User: Which surface of the target, omega-amidase from Pleocyemata, does this nanobody cover?

Target: MASKLRLALIQMSVGDNKAKNIARAVQLIREAAGGGAQLVALPECFNSPYGTNYFHQYAETIPGESTEALSTVAKKFGLYIVGGSIPERDEDKVYNTCTVWGPQGDMIAKYRKYSLHRATIPNSSHTTLTEYLHSSIYVAVVRS

Starting nanobody: EVQLVESGGGLVQAGGSLRLSCVASGIISSDDYFAWYRQPPGNERDWVATILDENTGYADSVKGRFTVSRDNAKNTLYLQMNSLEPEDTATYYCWDYDRLIWGQGTLVTVSS

A model of the two together, with the target as the first chain:
């Protein structure tokens, strides 16, 4: 039996200030929650300009500033969040890492070098989230 | 328009404690998302702690030593800093994620 799922896909501009990028993501997640979204998806590198010359500057450990923000708003609004990706520092290495958050603020998945368009858990498929869940989802915001 | 003003900084010996305040000029609520950041001399501004409603988060370098809290009746955020170390020396800023405003900062100097 398919249940209905209200999905919001976030499209946002990313500037050169990480705190402002995180703030913008949080604001858009709040707006999506206010519109009734139950699952919110962020774009790749939502906290950082895209490029290898930025990844070292913006990299964080996980947990860290960006993932704490995702955890916090997922719990506050009772949402599933596909956290796009951020540059993750793990010792001397930097990865492009996606995290997925449950409505209690728990990290339910973590994937290095993950692309947002393939976020399905735990039975991953390469069908886009919108297309795969189309029978059960109302898309709030879609930008290509 | 809301402004944020930090206070409570100063010179303190290693192992000591300080309590920083951030007073908002407008009304704040538990739905407002705030953070403390710090900028060590000659370095970039680093995240320290966040608070939204009852949810708090901390950078690894301060966990167990620092506590963020708020008193909405006083439009004030607090950062309680215990067991201070010289590497905690920085200008401390409060940040409002919702209004995109920074405070002007308060200097904390921890002497060895």

Model: It covers a mostly helical patch formed by target residues Ala19 to Arg30 and Gly64 to Lys76, where nonpolar side chains lie among charged ones. Every structure and binding verdict here comes from computation, with no experimental measurement behind it. Numbering runs sequentially along each chain rather than following an antibody scheme, and all substitutions are in the binder.

User: What does Ser30Trp + Thr50Lys do in the first round?

Model: It is predicted to weaken binding, so the starting design remains the current lead. Binder position 30, in CDR1, has no stable contact either way. In CDR2, Thr50 only grazes target Glu68, whereas lysine forms a salt bridge with it and a hydrogen bond to target Thr72. Binder Tyr33 also reaches Thr72, but binder Asn55 loses its hydrogen bond to target Lys75. The contacts don't clearly explain the decline.

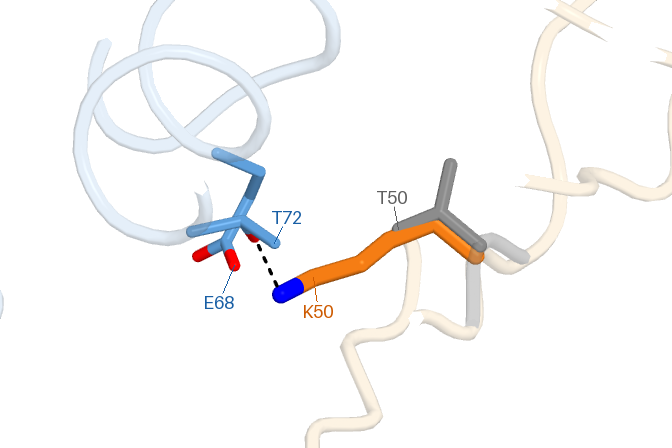
Thr50Lys beside target Glu68 and Thr72, with the old side chain gray, the new one orange and target residues blue. In every panel, a dashed line is a polar contact in that particular model; the text counts only contacts that most of the models share.

User: And Ser30Tyr + Tyr33Val + Gly57Asn + Trp95Val?

Model: Predicted affinity is far lower, and no reliable binding arrangement emerges. In the current lead, Tyr33 of CDR1 rests on target Val26 and Ala69, and Trp95 of CDR3 on target Ala19 and Lys20. Shrinking both rings to valine plausibly leaves gaps, though the other substitutions may contribute.

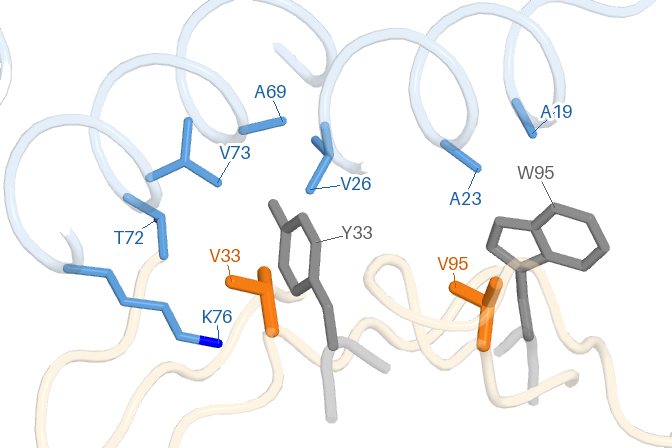
Tyr33Val and Trp95Val near target Ala19, Ala23, Val26 and Ala69.

User: How about Asp31Asn + Thr50Ile + Gly57Asp + Tyr97Phe?

Model: This variant is predicted to bind much worse. Its placement is uncertain, so only the old contacts offer clues. Asn31 lacks the charge that pairs CDR1's Asp31 with target Lys76, and Asp57 could put a negative charge near target Glu68. In CDR3, Phe97 removes the hydroxyl from a ring lying against target Ile22 and Ala23.

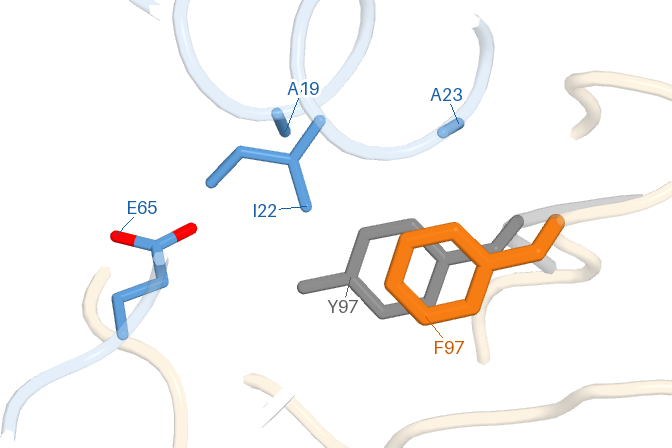
Tyr97Phe with target Ala19, Ile22, Ala23 and Glu65.

User: What follows from Asp31Gly + Thr50Val + Leu52Met + Thr56Ser?

Model: The set is predicted to weaken binding sharply. Gly31 gives up both the salt bridge to target Lys76 and a backbone hydrogen bond to target Arg30. In CDR2, Met52 keeps leucine's contact with target Thr72 but trades Lys76 for Ala69. Binder positions 50 and 56 still only brush target Glu68, so the loosened hold around Lys76 is a likely cause.

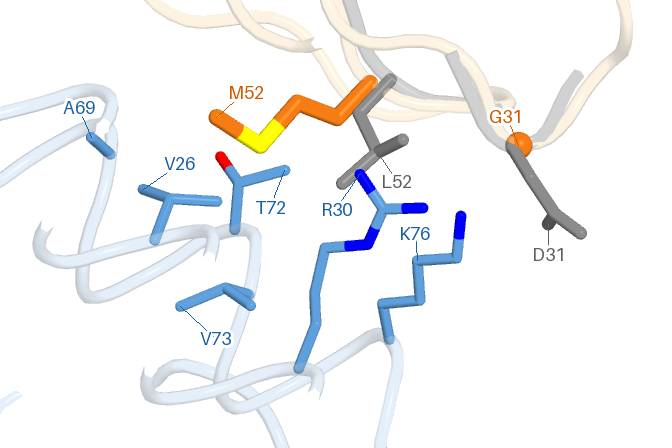
Leu52Met and Asp31Gly near target Arg30, Ala69, Thr72 and Lys76.

User: And Thr50Ile + Leu52Phe + Trp95Glu + Tyr97Phe?

Model: Predicted affinity drops steeply, with no trustworthy model of the complex. Glu95 replaces the broad ring covering target Ala19 and Lys20 with a charge that is costly to bury, while Phe52 may crowd target Thr72 and Lys76. Neither explanation is tested separately.

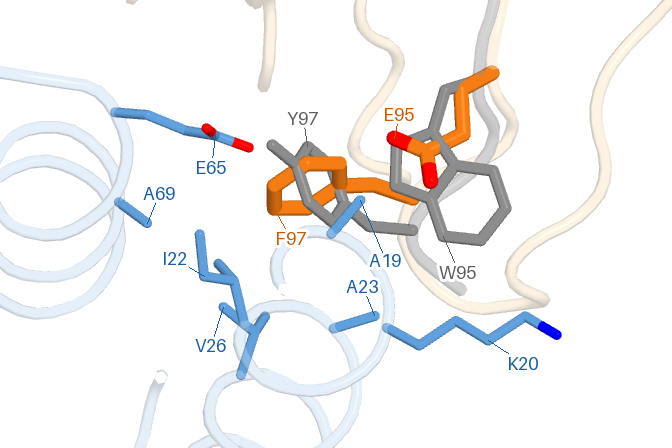
Tyr97Phe and Trp95Glu laid onto the earlier design's pose, near target Ala19, Lys20, Ile22 and Ala23.

User: What about Ser30Asn + Leu100Met?

Model: This pair is predicted to strengthen binding and becomes the current lead. CDR3's Leu100 hardly reaches target Ala23 and Gln27, while the longer, flexible methionine settles against Ala23 and Arg24. Binder Tyr33 also picks up target Thr72, and binder Asn55 packs against target Lys75. Asn30 has no lasting contact, so added packing seems the likelier explanation, although an indirect effect is possible.

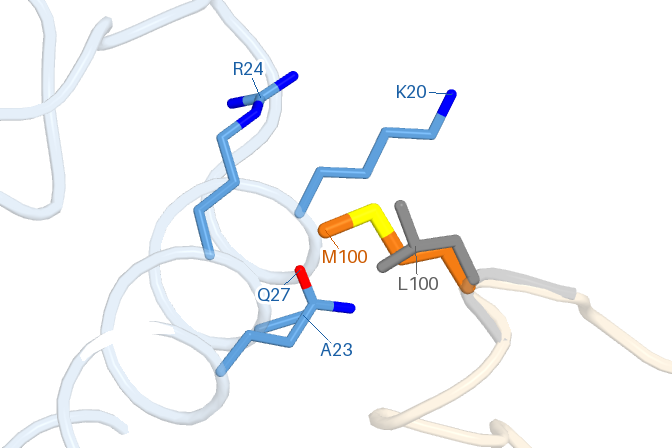
Leu100Met among target Lys20, Ala23, Arg24 and Gln27.

User: Building on that, what does Asp32Thr + Asn55Ile do?

Model: Predicted affinity is higher, and both substitutions carry forward. CDR1 position 32 stays clear of the target. In CDR2, Asn55 packs only against target Lys75, but isoleucine spans Thr72, Lys75 and Lys76. A lysine's stem is hydrocarbon, so a nonpolar neighbor can suit it despite the charged tip. Binder Met100 additionally reaches target Lys20.

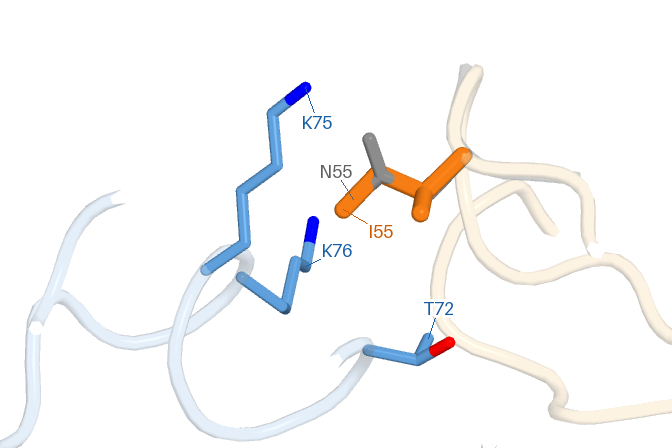
Asn55Ile against target Thr72, Lys75 and Lys76.

User: How does Tyr33Met + Ile55Val + Gly57Lys + Tyr97Asp fare?

Model: It is predicted to bind far worse. On the target, Met33 loses Ala69, Val55 loses Lys76, and Asp97 loses Ile22. CDR2's Lys57 adds a salt bridge to target Glu68 and a hydrogen bond to target Ser71, but the thinner packing apparently outweighs them.

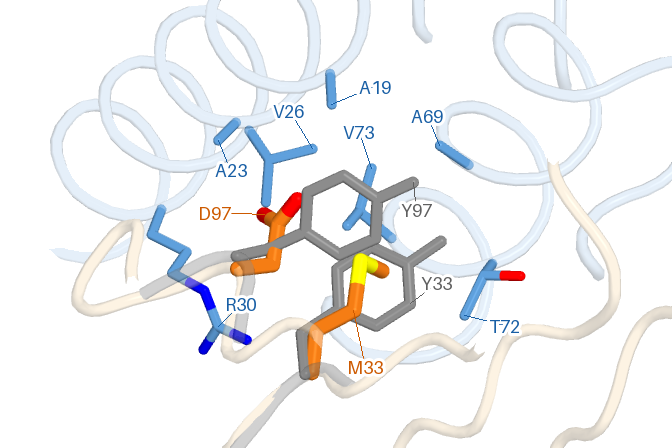
Tyr33Met and Tyr97Asp near target Ala19, Ala23, Val26, Ala69 and Thr72.

User: And Tyr33Phe + Phe34Leu + Gly57Lys + Asp98Thr?

Model: The combination is predicted to bind better, making it the current lead. Phe33 keeps tyrosine's contacts and adds target Val73, suggesting that a ring without a hydroxyl suits this nonpolar spot. Lys57 again bonds to target Glu68 and Ser71, where glycine hardly touched the surface, and Leu34 makes no stable contact. There are costs: CDR3's Thr98 loses aspartate's salt bridge to target Arg30 and backbone hydrogen bond to target Gln27, and binder Met100 leaves target Lys20. No single substitution can take the credit.

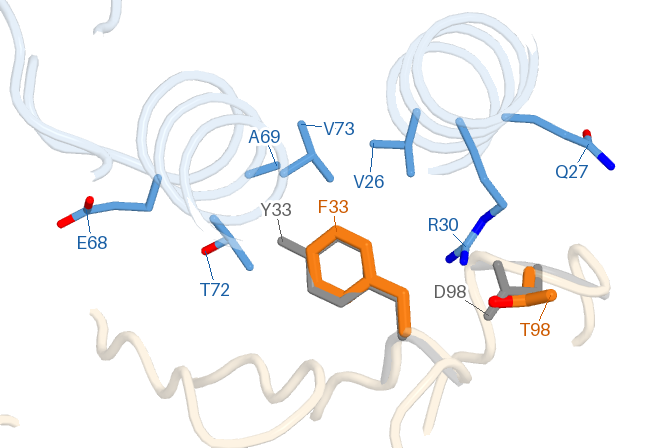
Tyr33Phe and Asp98Thr near target Val26, Gln27, Arg30, Ala69, Thr72 and Val73.

User: What happens with Asp31Arg + Phe33Leu + Ile55Leu + Met100Phe?

Model: Predicted affinity is much lower. Arg31 keeps the backbone hydrogen bond to target Arg30, but brings like charges together and forfeits the salt bridge to target Lys76. Leu33 retains only target Val26, and Leu55 slips off Lys76. Phe100 adds target Gln27, seemingly too little to compensate.

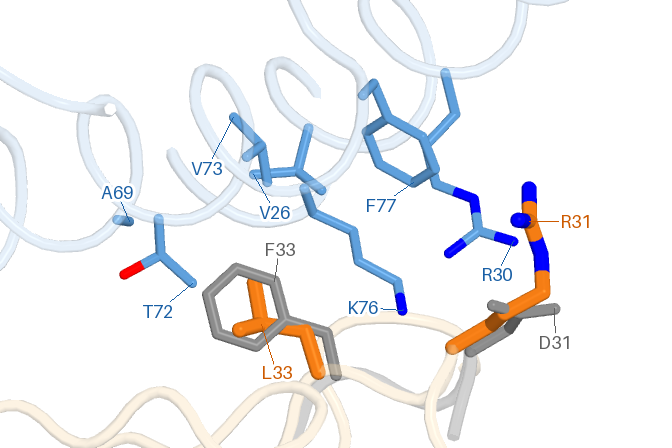
Phe33Leu and Asp31Arg near target Val26, Arg30, Val73 and Lys76.

User: What about Ile55Val + Trp95Phe?

Model: Predicted binding is essentially unchanged, so the current lead stays. Val55 loses target Lys76, while Phe95 preserves tryptophan's contacts and adds target Ala23. Binder Thr98 also gains a backbone hydrogen bond to target Gln27. These shifts may cancel, and a smaller aromatic ring appears acceptable at binder position 95.

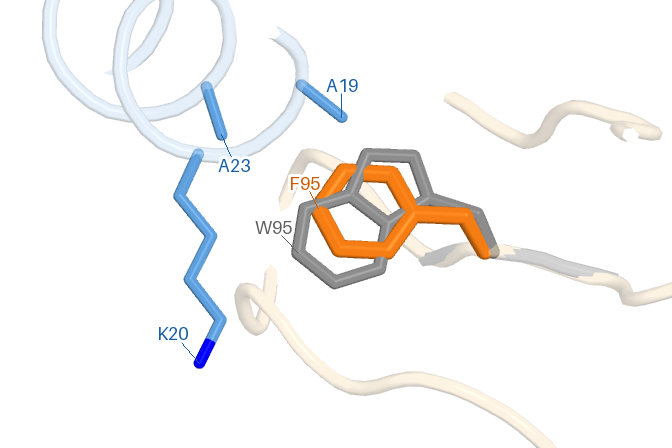
Trp95Phe with target Ala19, Lys20 and Ala23.

User: And Glu54Asp + Thr98Asn?

Model: Affinity is predicted to stay about level, and neither substitution is kept. CDR2 position 54 has no steady partner in either form. Asn98 hydrogen-bonds to target Arg30, which threonine only skims, but such a bond may gain little over bonding to water.

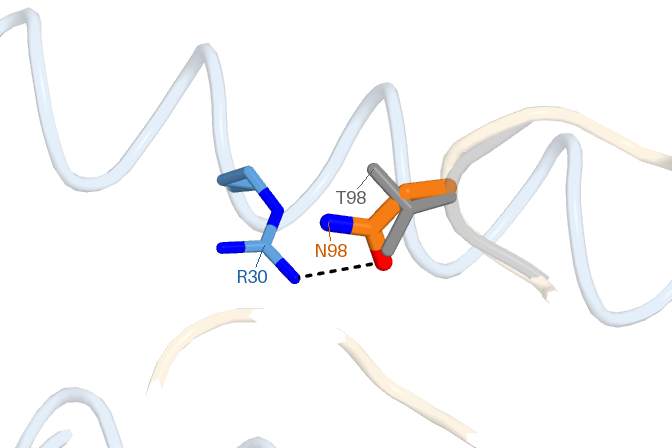
Thr98Asn beside target Arg30.

User: How does Leu52Arg + Tyr97Arg turn out?

Model: The pair is predicted to weaken binding greatly, leaving no dependable docked structure. Leu52 normally lies against target Thr72 and Lys76, where arginine could meet repulsion. Arg97 would put a charge where tyrosine covers the nonpolar target residues Ile22 and Ala23.

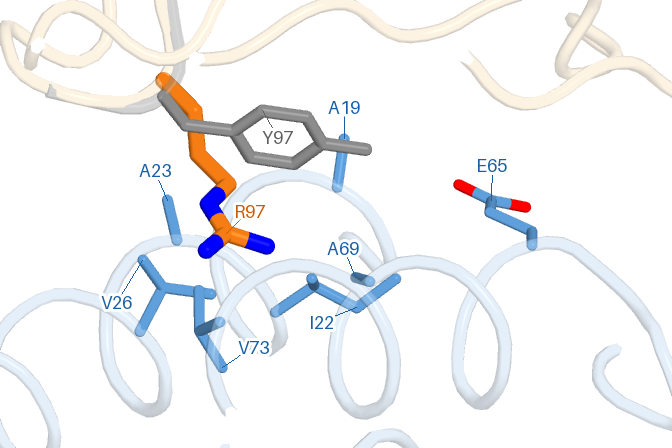
Tyr97Arg laid onto the earlier design's pose, near target Ala19, Ile22, Ala23 and Val26.

User: What does Ile55Leu + Met100Ile change?

Model: Predicted affinity hardly moves, and the current lead stands. Here Leu55 covers target Thr72, Lys75 and Lys76, just as isoleucine does. Ile100 keeps target Ala23 while exchanging Arg24 for Lys20 and Gln27, and binder Thr98 gains a backbone hydrogen bond to Gln27. Both positions seem to accept similar nonpolar side chains.

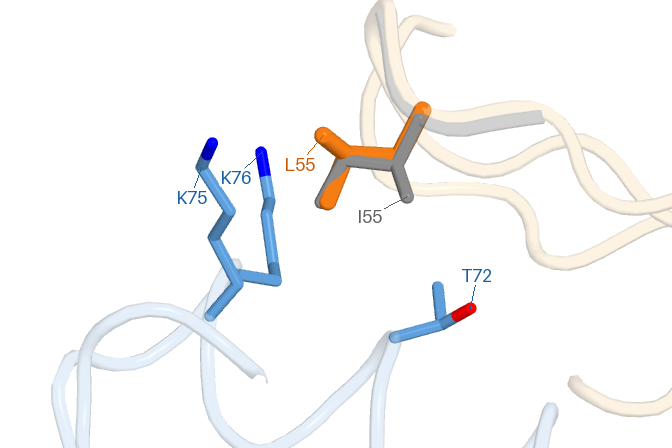
Ile55Leu against target Thr72, Lys75 and Lys76.

User: And Phe33Val + Ile55Glu + Tyr97Ile + Thr98Glu?

Model: This design is predicted to bind substantially worse. Val33 loses the ring's packing and merely grazes target Val26 and Arg30, while Ile97 loses target Ile22. Glu55 swaps its packing for a salt bridge to target Lys75. Glu98 pairs with target Arg30, touches Val26 and makes a backbone hydrogen bond to Gln27. The new charge pairs apparently cannot replace the lost nonpolar contact.

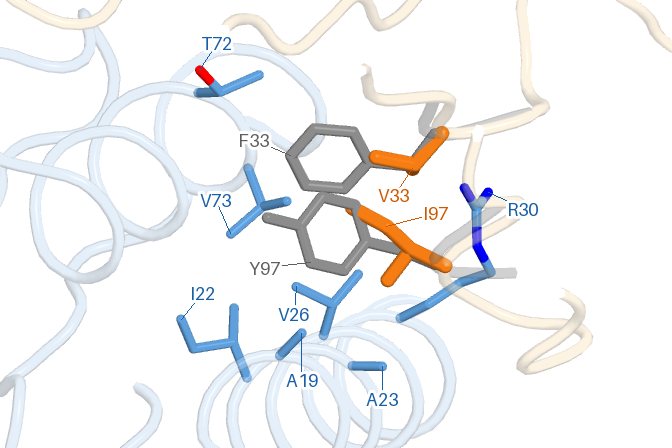
Phe33Val and Tyr97Ile near target Ile22, Ala23, Val26, Arg30 and Val73.

User: What about Asp53Tyr + Tyr97Ile?

Model: Predicted affinity falls a long way. CDR2's Tyr53 still touches target Lys76 but cannot form aspartate's salt bridge, and binder Asp31 loses its bridge to that lysine too. Ile97 again misses target Ile22. Either loss could matter, and binder Thr98's added backbone hydrogen bond to target Gln27 does not appear to offset them.

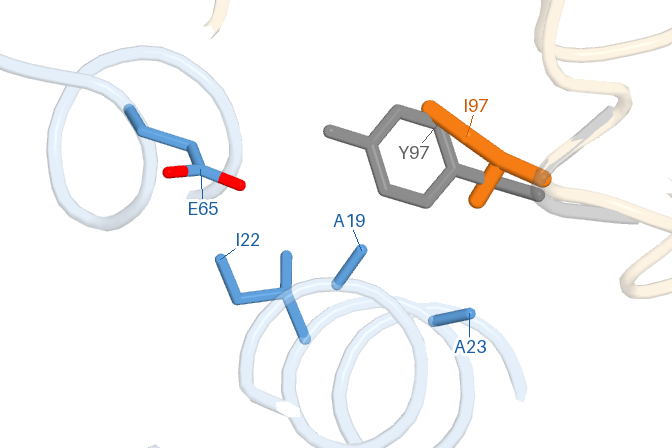
Tyr97Ile with target Ala19, Ile22, Ala23 and Glu65.

User: Which design is best overall?

Model: The one from round nine, carrying Ser30Asn + Asp32Thr + Tyr33Phe + Phe34Leu + Asn55Ile + Gly57Lys + Asp98Thr + Leu100Met. It is predicted to bind far better than the start, with a confidently modelled interface.

Final nanobody: EVQLVESGGGLVQAGGSLRLSCVASGIISNDTFLAWYRQPPGNERDWVATILDEITKYADSVKGRFTVSRDNAKNTLYLQMNSLEPEDTATYYCWDYTRMIWGQGTLVTVSS

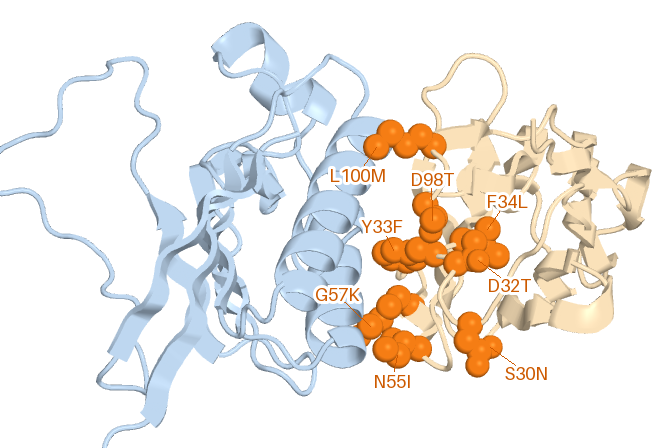
The final complex, with the target pale blue, the binder pale orange and side chains that differ from the start as orange spheres.

User: So what does this target want from a binder?

Model: The predictions favor aromatic rings over its nonpolar patches: Phe33 on target Val26, Ala69, Thr72 and Val73, Tyr97 on target Ile22 and Ala23, and tryptophan or phenylalanine at binder position 95 on target Ala19 and Lys20. Aliphatic side chains suit binder positions 52 and 55, beside target Thr72 and Lys76, and position 100, beside target Ala23.

The favored charges complement the target's, with binder Asp31 and Asp53 at target Lys76, and binder Lys57 at target Glu68. Framework residues Tyr37, Trp47 and Trp102, never varied, complete the interface around target Glu65 and Ala19.

The predictions argue against replacing the rings with small or charged side chains, placing positive charge near target Arg30 or Lys76, and sacrificing packing for a salt bridge. Since the substitutions always come in groups, these preferences remain inferences.